The target was a response regulator from Leptospira: MSKLNVLVVEDEIITAMVVKRELEKMGCNVLNLATSGEDAVRIAKADRPDLILMDITLAGEIDGVTAASEIKQEIDIPIVFVTGYQDSVTRERAARTNPLGFFIKPLQIAQLKDLIESNFEIL

The starting design was a 69-residue minibinder: DAYDVRLLYLGTLEFLLYIPKFRKKLSKEERKKFKKEFREAYKDFVKWMKKQGGKYKDDVKYIEDELNQ

This is the structural model for those sequences.
């Protein structure tokens, strides 16, 4: 049985590693971590993950919403946004990408687990 | 296990230092103390991972790339 492949996009590397470890405990694969929107687009195209956890605020020139839009232009991958701040303009931009969900930092692992189990089969 | 404990400790320190909601509740002295603790724990975690026979090679790479920036 293949595990769910998840791309974690988070500009704080320790936070990304915490999320990666919790996903691994759930039975997911986290093949790579991205700290910028540009890296997220590149890695998503190369690895074609089953799910992307996308922080909206990222290092580099593009934010997570722009990265999600660029990815979805080529690949239909479910994206869950993770954010510490959410103004109405940013929330509307994010919604236009048709995301699987939104989480507010700090990420609650139980909510992440519920979303994954509701939308994917992990064996 | 030792990996989870060490990673959780680092994540907690990072959270306190860099999430504005919680950072604002810290005094200047507390921020200085936790920043020092974070650096020390960060280096100790890398050293510990390197002793685990390559099991955490990718994790070491992610962290070392961040430290060298």
């Amino acid at each position: 049985m293949s595990k769910l492949n998840v791309l974690v996009v988070e500009d704080e590397i320790i936070t990304a590693m915490v999320v990666k470890r919790e996903l691994e405990k759930m039975g997911c694969n986290v093949l790579n971590l991205a700290t910028s929107g540009e890296d997220a687009v590149r890695i998503a195209k190369a690895d074609r993950p089953d799910l992307i956890l996308m922080d909206i605020t990222l290092a580099g020139e593009i934010d997570g919403v722009t990265a999600a839009s660029e990815i979805k232009q080529e690949i239909d991958i479910p994206i869950v946004f993770v954010t510490g701040y959410q103004d109405s303009v940013t929330r509307e931009r994010a919604a236009r990408t048709n995301p699987l969900g939104f989480f507010i930092k700090p990420l609650q692992i139980a909510q992440l687990k519920d979303l994954i189990e509701s939308n994917f089969e992990i064996l | 296990d030792a990996y989870d404990v060490r990673l959780l400790y680092l994540g907690t320190l990072e959270f306190l230092l860099y999430i504005p909601k919680f950072r604002k509740k810290l005094s200047k002295e507390e921020r200085k103390k936790f920043k020092k603790e974070f650096r020390e724990a960060y280096k100790d975690f890398v050293k510990w991972m390197k002793k685990q026979g390559g099991k955490y090679k990718d994790d070491v790479k992610y962290i070392e790339d961040e430290l060298n920036q």

The site centred on a helical stretch of the target, where Ile13, Ile14, Met17 and Val18 formed a hydrophobic patch. Around it lay the target's acidic Glu12, polar Thr15, basic Lys20, Arg21 and Lys25, and nonpolar Leu33 and Pro106. All structures and effects on binding described here were computed, not measured in a laboratory. Each mutant was compared with the baseline, the best design up to that point.

## Mutant 1: position 14

Changing glutamate 14 to serine, in binder helix 1, was predicted to boost binding. The glutamate had hydrogen-bonded to target Thr15 but sat near the like charge of target Glu12. Serine hydrogen-bonded to both, so relief of repulsion probably outweighed the contacts that binder Asp1 and Tyr3 lost with target Arg21. This became the baseline.

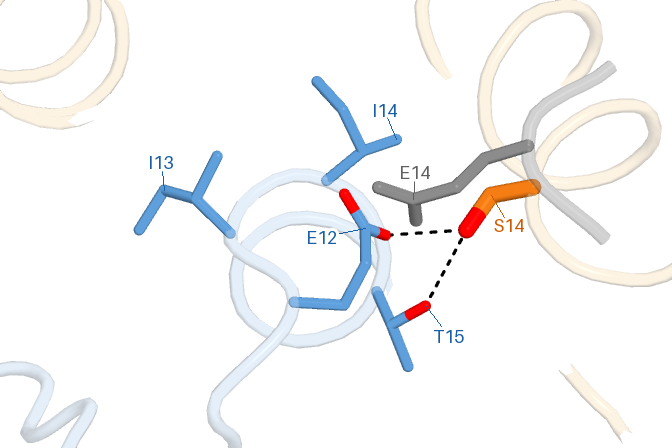
Glutamate 14 to serine near target Glu12 and Thr15, with the old side chain gray, the new one orange and target residues blue. The close-ups each come from a single predicted structure, whose polar contacts are dashed; only those that persist from model to model count as bonds in the text.

## Mutant 2: position 63

With isoleucine 63 changed to phenylalanine in helix 4, the design ranked lower and was dropped. Isoleucine had rested against target Ile14 and Met17. The ring may have been too bulky, but the mutant could not be placed reliably.

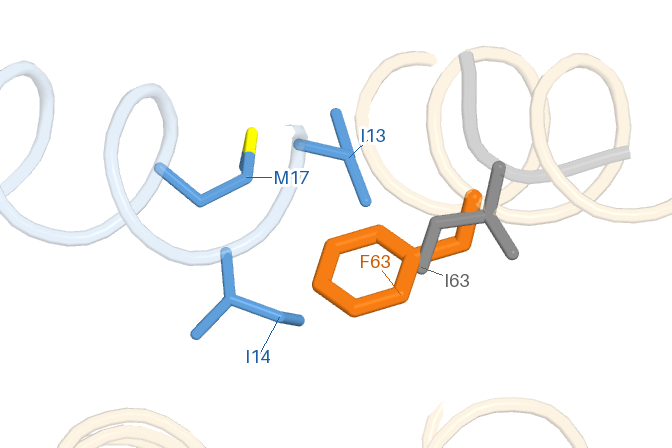
Isoleucine 63 to phenylalanine near target Ile13, Ile14 and Met17.

## Mutant 3: position 42

Changing tyrosine 42 to methionine in helix 3 greatly increased predicted affinity and was carried forward. Both side chains touched target Ile14, while binder Tyr3 regained target Arg21 and binder Tyr62 gained a hydrogen bond to the backbone of target Leu33. Flexible methionine may have let the binder settle better than the rigid ring had.

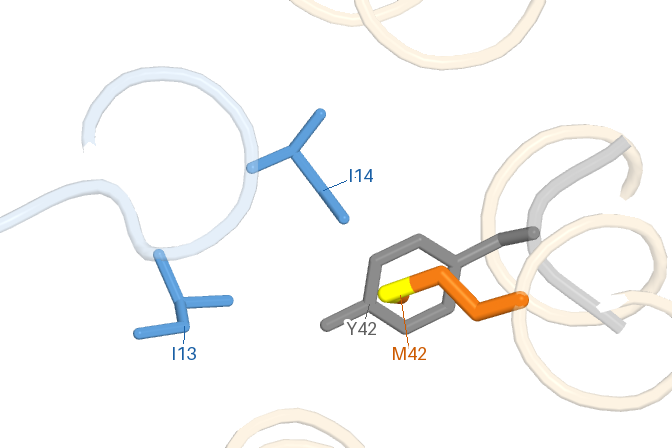
Tyrosine 42 to methionine beside target Ile13 and Ile14.

## Mutant 4: position 3

Tyrosine 3 to alanine, in helix 1, had a strongly negative predicted effect and was not kept. The ring had lain against target Arg21, which alanine hardly reached. Aromatic rings pair well with arginine's flat charged group, a likely reason for the difference.

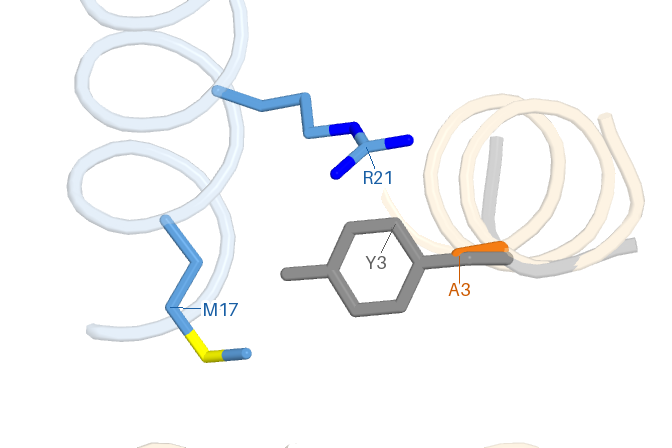
Tyrosine 3 to alanine near target Met17 and Arg21.

## Mutant 5: position 66

Predicted binding was much weaker after changing glutamate 66 to isoleucine in helix 4, so the baseline stood. Either residue contacted target Ile13. Binder Tyr62 picked up target Met17 and binder Ser14 lost its hydrogen bond to target Thr15, but these shifts did not clearly explain so large a drop.

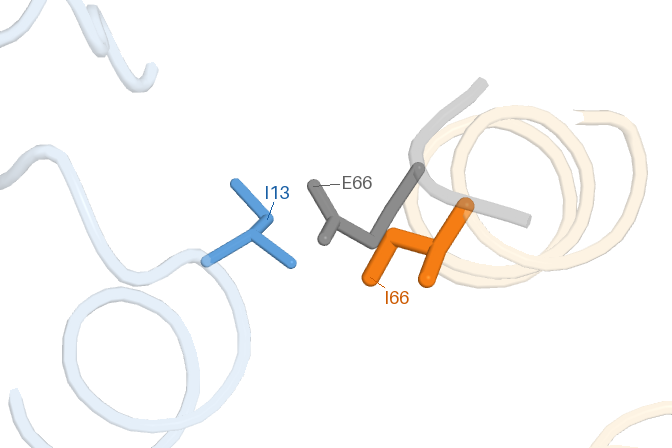
Glutamate 66 to isoleucine beside target Ile13.

## Mutant 6: position 38

Phenylalanine 38 to tyrosine, in helix 3, left predicted affinity about the same. The ring still met target Ile14 and added a hydrogen bond to target Glu12, which perhaps only repaid the cost of displacing water. The baseline kept phenylalanine.

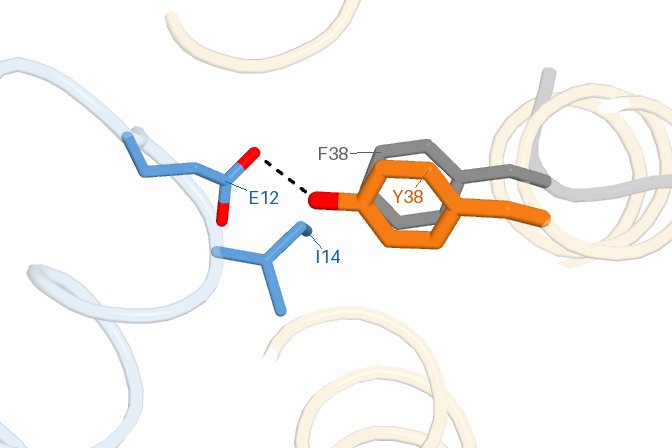
Phenylalanine 38 to tyrosine near target Glu12 and Ile14.

## Mutant 7: position 7

Leucine 7 to alanine, in helix 1, was predicted to diminish binding sharply and was discarded. Leucine had nestled among target Met17, Val18 and Arg21, whereas alanine only grazed target Ile14 and Val18. Hydrogen bonds from binder Ser14 to target Thr15 and binder Tyr62 to target Leu33 also vanished, suggesting that the gap loosened the wider interface.

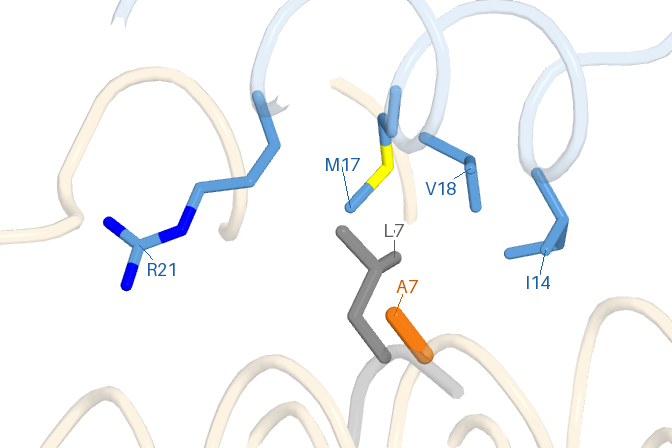
Leucine 7 to alanine among target Ile14, Met17, Val18 and Arg21.

## Mutant 8: position 59

Aspartate 59 to leucine, in helix 4, ranked far lower and was set aside. Leucine preserved the contact with target Met17 but gave up the salt bridge to target Lys20. That charge pairing apparently mattered more than the new contacts of binder Ile19 with target Pro106 and binder Phe45 with target Met17.

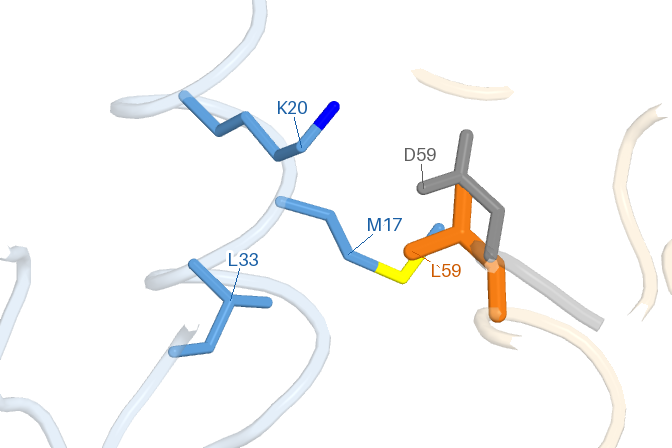
Aspartate 59 to leucine near target Met17, Lys20 and Leu33.

## Mutant 9: position 7

Predicted affinity decreased steeply when leucine 7 was changed to glycine, and leucine stayed. The modelled complex was too uncertain to interpret. Glycine has no side chain to cover target Met17, Val18 and Arg21, and it may also have destabilized helix 1.

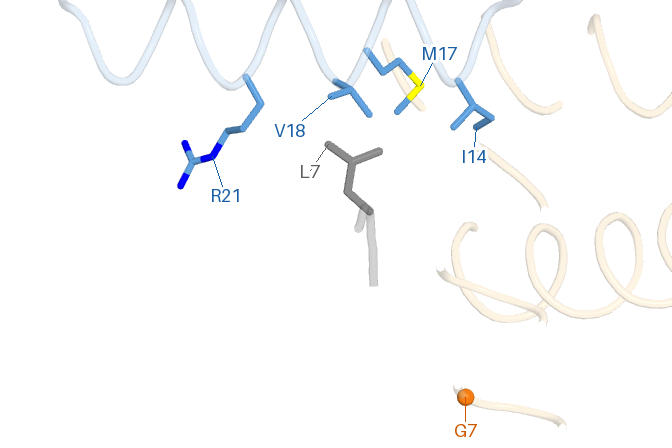
Leucine 7 to glycine, overlaid on the baseline's pose, near target Met17, Val18 and Arg21.

## Mutant 10: positions 7 and 63

Changing leucine 7 to tryptophan and isoleucine 63 to methionine together made predicted binding much weaker, and neither was kept. Both original residues had touched target Met17, but the mutant gave no dependable arrangement. Crowding by tryptophan was plausible, although the effects of the two changes could not be separated.

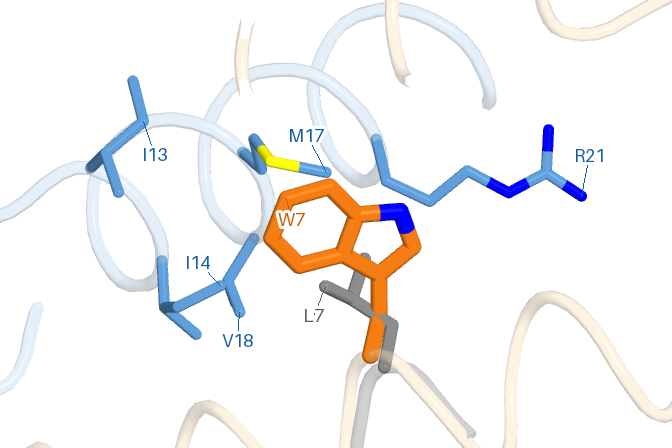
Leucine 7 to tryptophan, overlaid on the baseline's pose, near target Met17, Val18 and Arg21.

## Mutant 11: position 3

Tyrosine 3 to glutamine ranked far lower, leaving the baseline in place. The binder's position was uncertain, so new contacts could not be read. Together with the alanine result, this suggested that target Arg21 preferred a broad ring to a small or flexible polar neighbour.

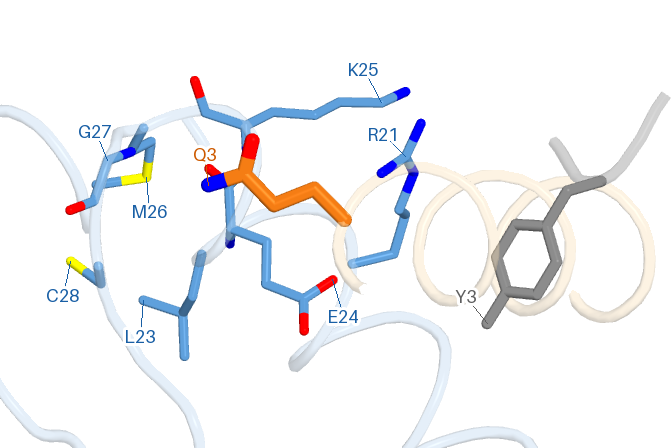
Tyrosine 3 to glutamine, overlaid on the baseline's pose, near target Arg21, Glu24 and Lys25.

## Mutant 12: position 18

The predicted effect of tyrosine 18 to glutamine, in helix 1, was roughly neutral, and the change was not adopted. Glutamine maintained the contact with target Glu12 and added a hydrogen bond to target Thr15. As at position 38, an extra hydrogen bond brought no evident benefit.

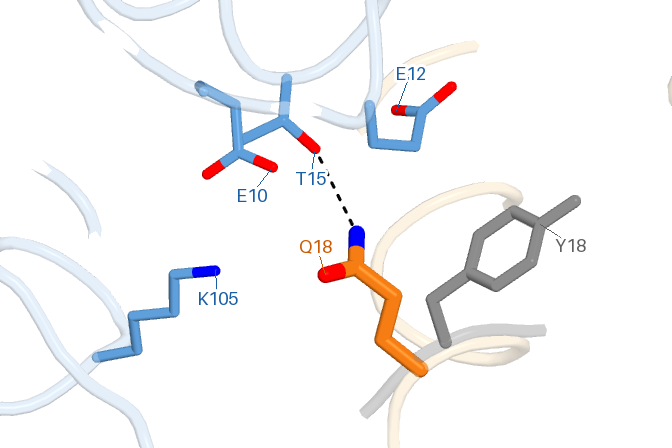
Tyrosine 18 to glutamine near target Glu12, Thr15 and Lys105.

## Mutant 13: positions 15 and 38

Phenylalanine 15 to asparagine in helix 1, combined with phenylalanine 38 to arginine in helix 3, increased predicted affinity and set a new baseline. Position 15 largely withdrew from target Pro106, which binder Ile19 now contacted. Position 38 traded packing against target Ile14 for a salt bridge with target Glu12. Binder Ser14 and Tyr62 lost their respective hydrogen bonds to target Thr15 and Leu33. The new charge pair was an attractive explanation, but neither change was tested alone.

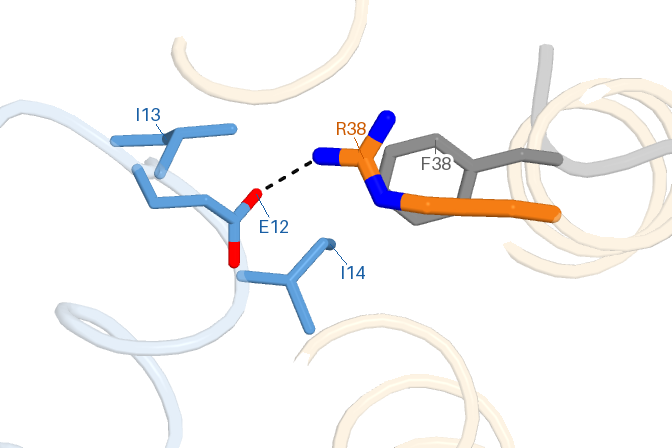
Phenylalanine 38 to arginine near target Glu12, Ile13 and Ile14.

## Mutant 14: position 63

Isoleucine 63 to leucine ranked about level with the baseline and was not retained. Leucine held on to target Met17 but lost target Ile14, and binder Glu66 approached the like-charged target Glu12. The position seemed to tolerate an aliphatic side chain of equal size.

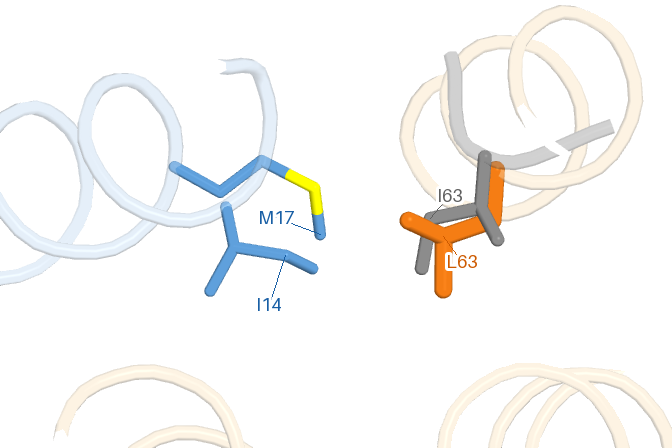
Isoleucine 63 to leucine beside target Ile14 and Met17.

## Mutant 15: position 14

Serine 14 to methionine was predicted to diminish binding greatly, so serine remained. Methionine touched target Glu12 and Ile14 but lacked serine's hydrogen bond to Glu12. Binder Tyr18, Ile19 and Phe22 parted from target Glu12, Lys105 and Pro106, respectively, while binder Glu66 neared target Glu12. The longer chain may have wedged this edge open.

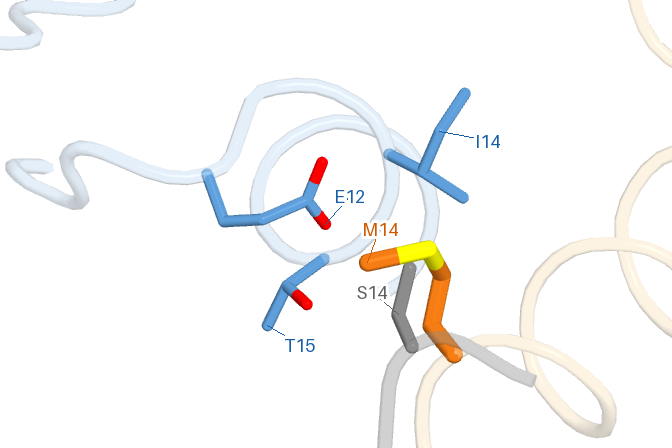
Serine 14 to methionine near target Glu12, Ile14 and Thr15.

## Mutant 16: position 42

Returning methionine 42 to tyrosine had a strongly negative predicted effect and was rejected. Methionine only brushed target Ile14 in this baseline, and tyrosine made fuller contact, so more contact did not mean a better fit. Binder Glu66 again neared target Glu12, but it had also done so in the neutral mutant 14, leaving the cause unclear.

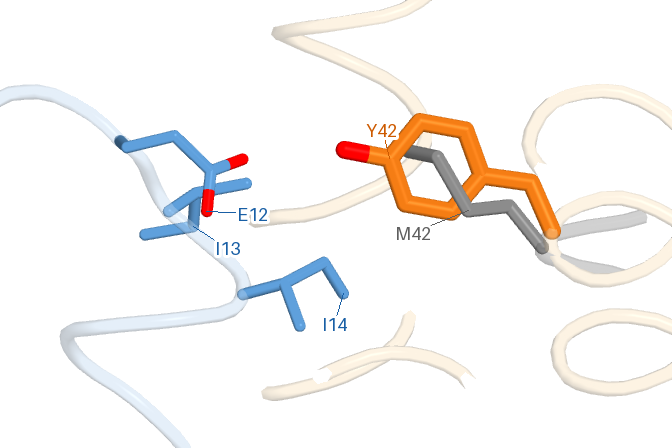
Methionine 42 to tyrosine near target Glu12, Ile13 and Ile14.

## Mutant 17: positions 11 and 14

Glycine 11 to tryptophan with serine 14 to methionine, both in helix 1, ranked far lower and was dropped. Glycine had scarcely reached target Ile14 and Val18, whereas tryptophan lay against target Thr15 and Val18. Methionine again forfeited the hydrogen bond to target Glu12, and binder Leu7 and Tyr18 lost target Arg21 and Glu12, respectively. Since methionine alone had ranked far lower, tryptophan's contribution remained unknown.

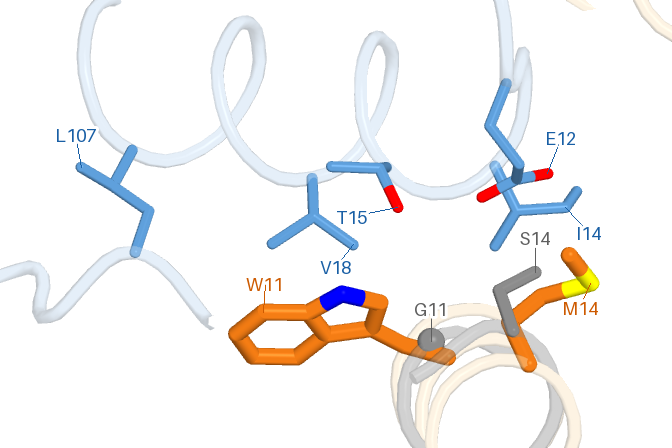
Glycine 11 to tryptophan and serine 14 to methionine near target Glu12, Ile14, Thr15 and Val18.

## The best design

Mutant 13 was the best overall, with much stronger predicted binding than the start: DAYDVRLLYLGTLSNLLYIPKFRKKLSKEERKKFKKERREAMKDFVKWMKKQGGKYKDDVKYIEDELNQ

It carried glutamate 14 to serine, phenylalanine 15 to asparagine, phenylalanine 38 to arginine and tyrosine 42 to methionine, and its interface was modelled with confidence.

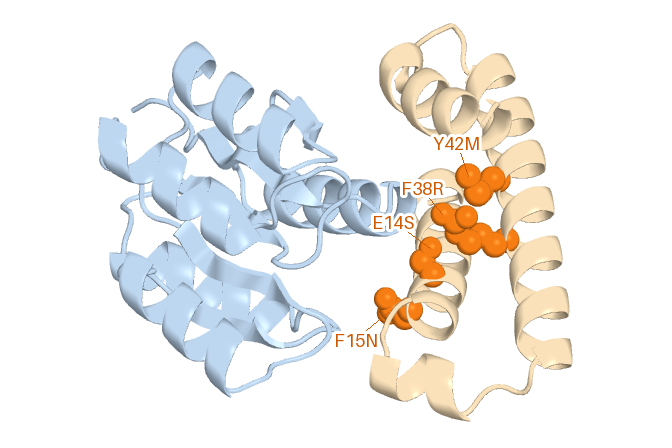
The final complex, with the target pale blue, the binder pale orange and side chains that differ from the start as orange spheres.

## What the target wanted

Over the target's hydrophobic patch, the predictions favored medium-sized aliphatic side chains: leucine at binder position 7, isoleucine or leucine at 63, and methionine over tyrosine at 42. Beside target Arg21 they favored binder Tyr3. They also preferred binder Asp59 and Glu66 to the hydrophobic replacements tried, although the final model lacked Asp59's salt bridge. Binder Asp1 and Asp4 paired with the target's basic edge but were never varied.

Near target Glu12, the predictions favored a small, neutral hydrogen-bond donor at binder position 14, and binder Arg38 together with Asn15. The choices to avoid were glutamate or methionine at 14, a shortened side chain at 7, loss of the ring at 3, and the aromatic residues tried at 42 and 63.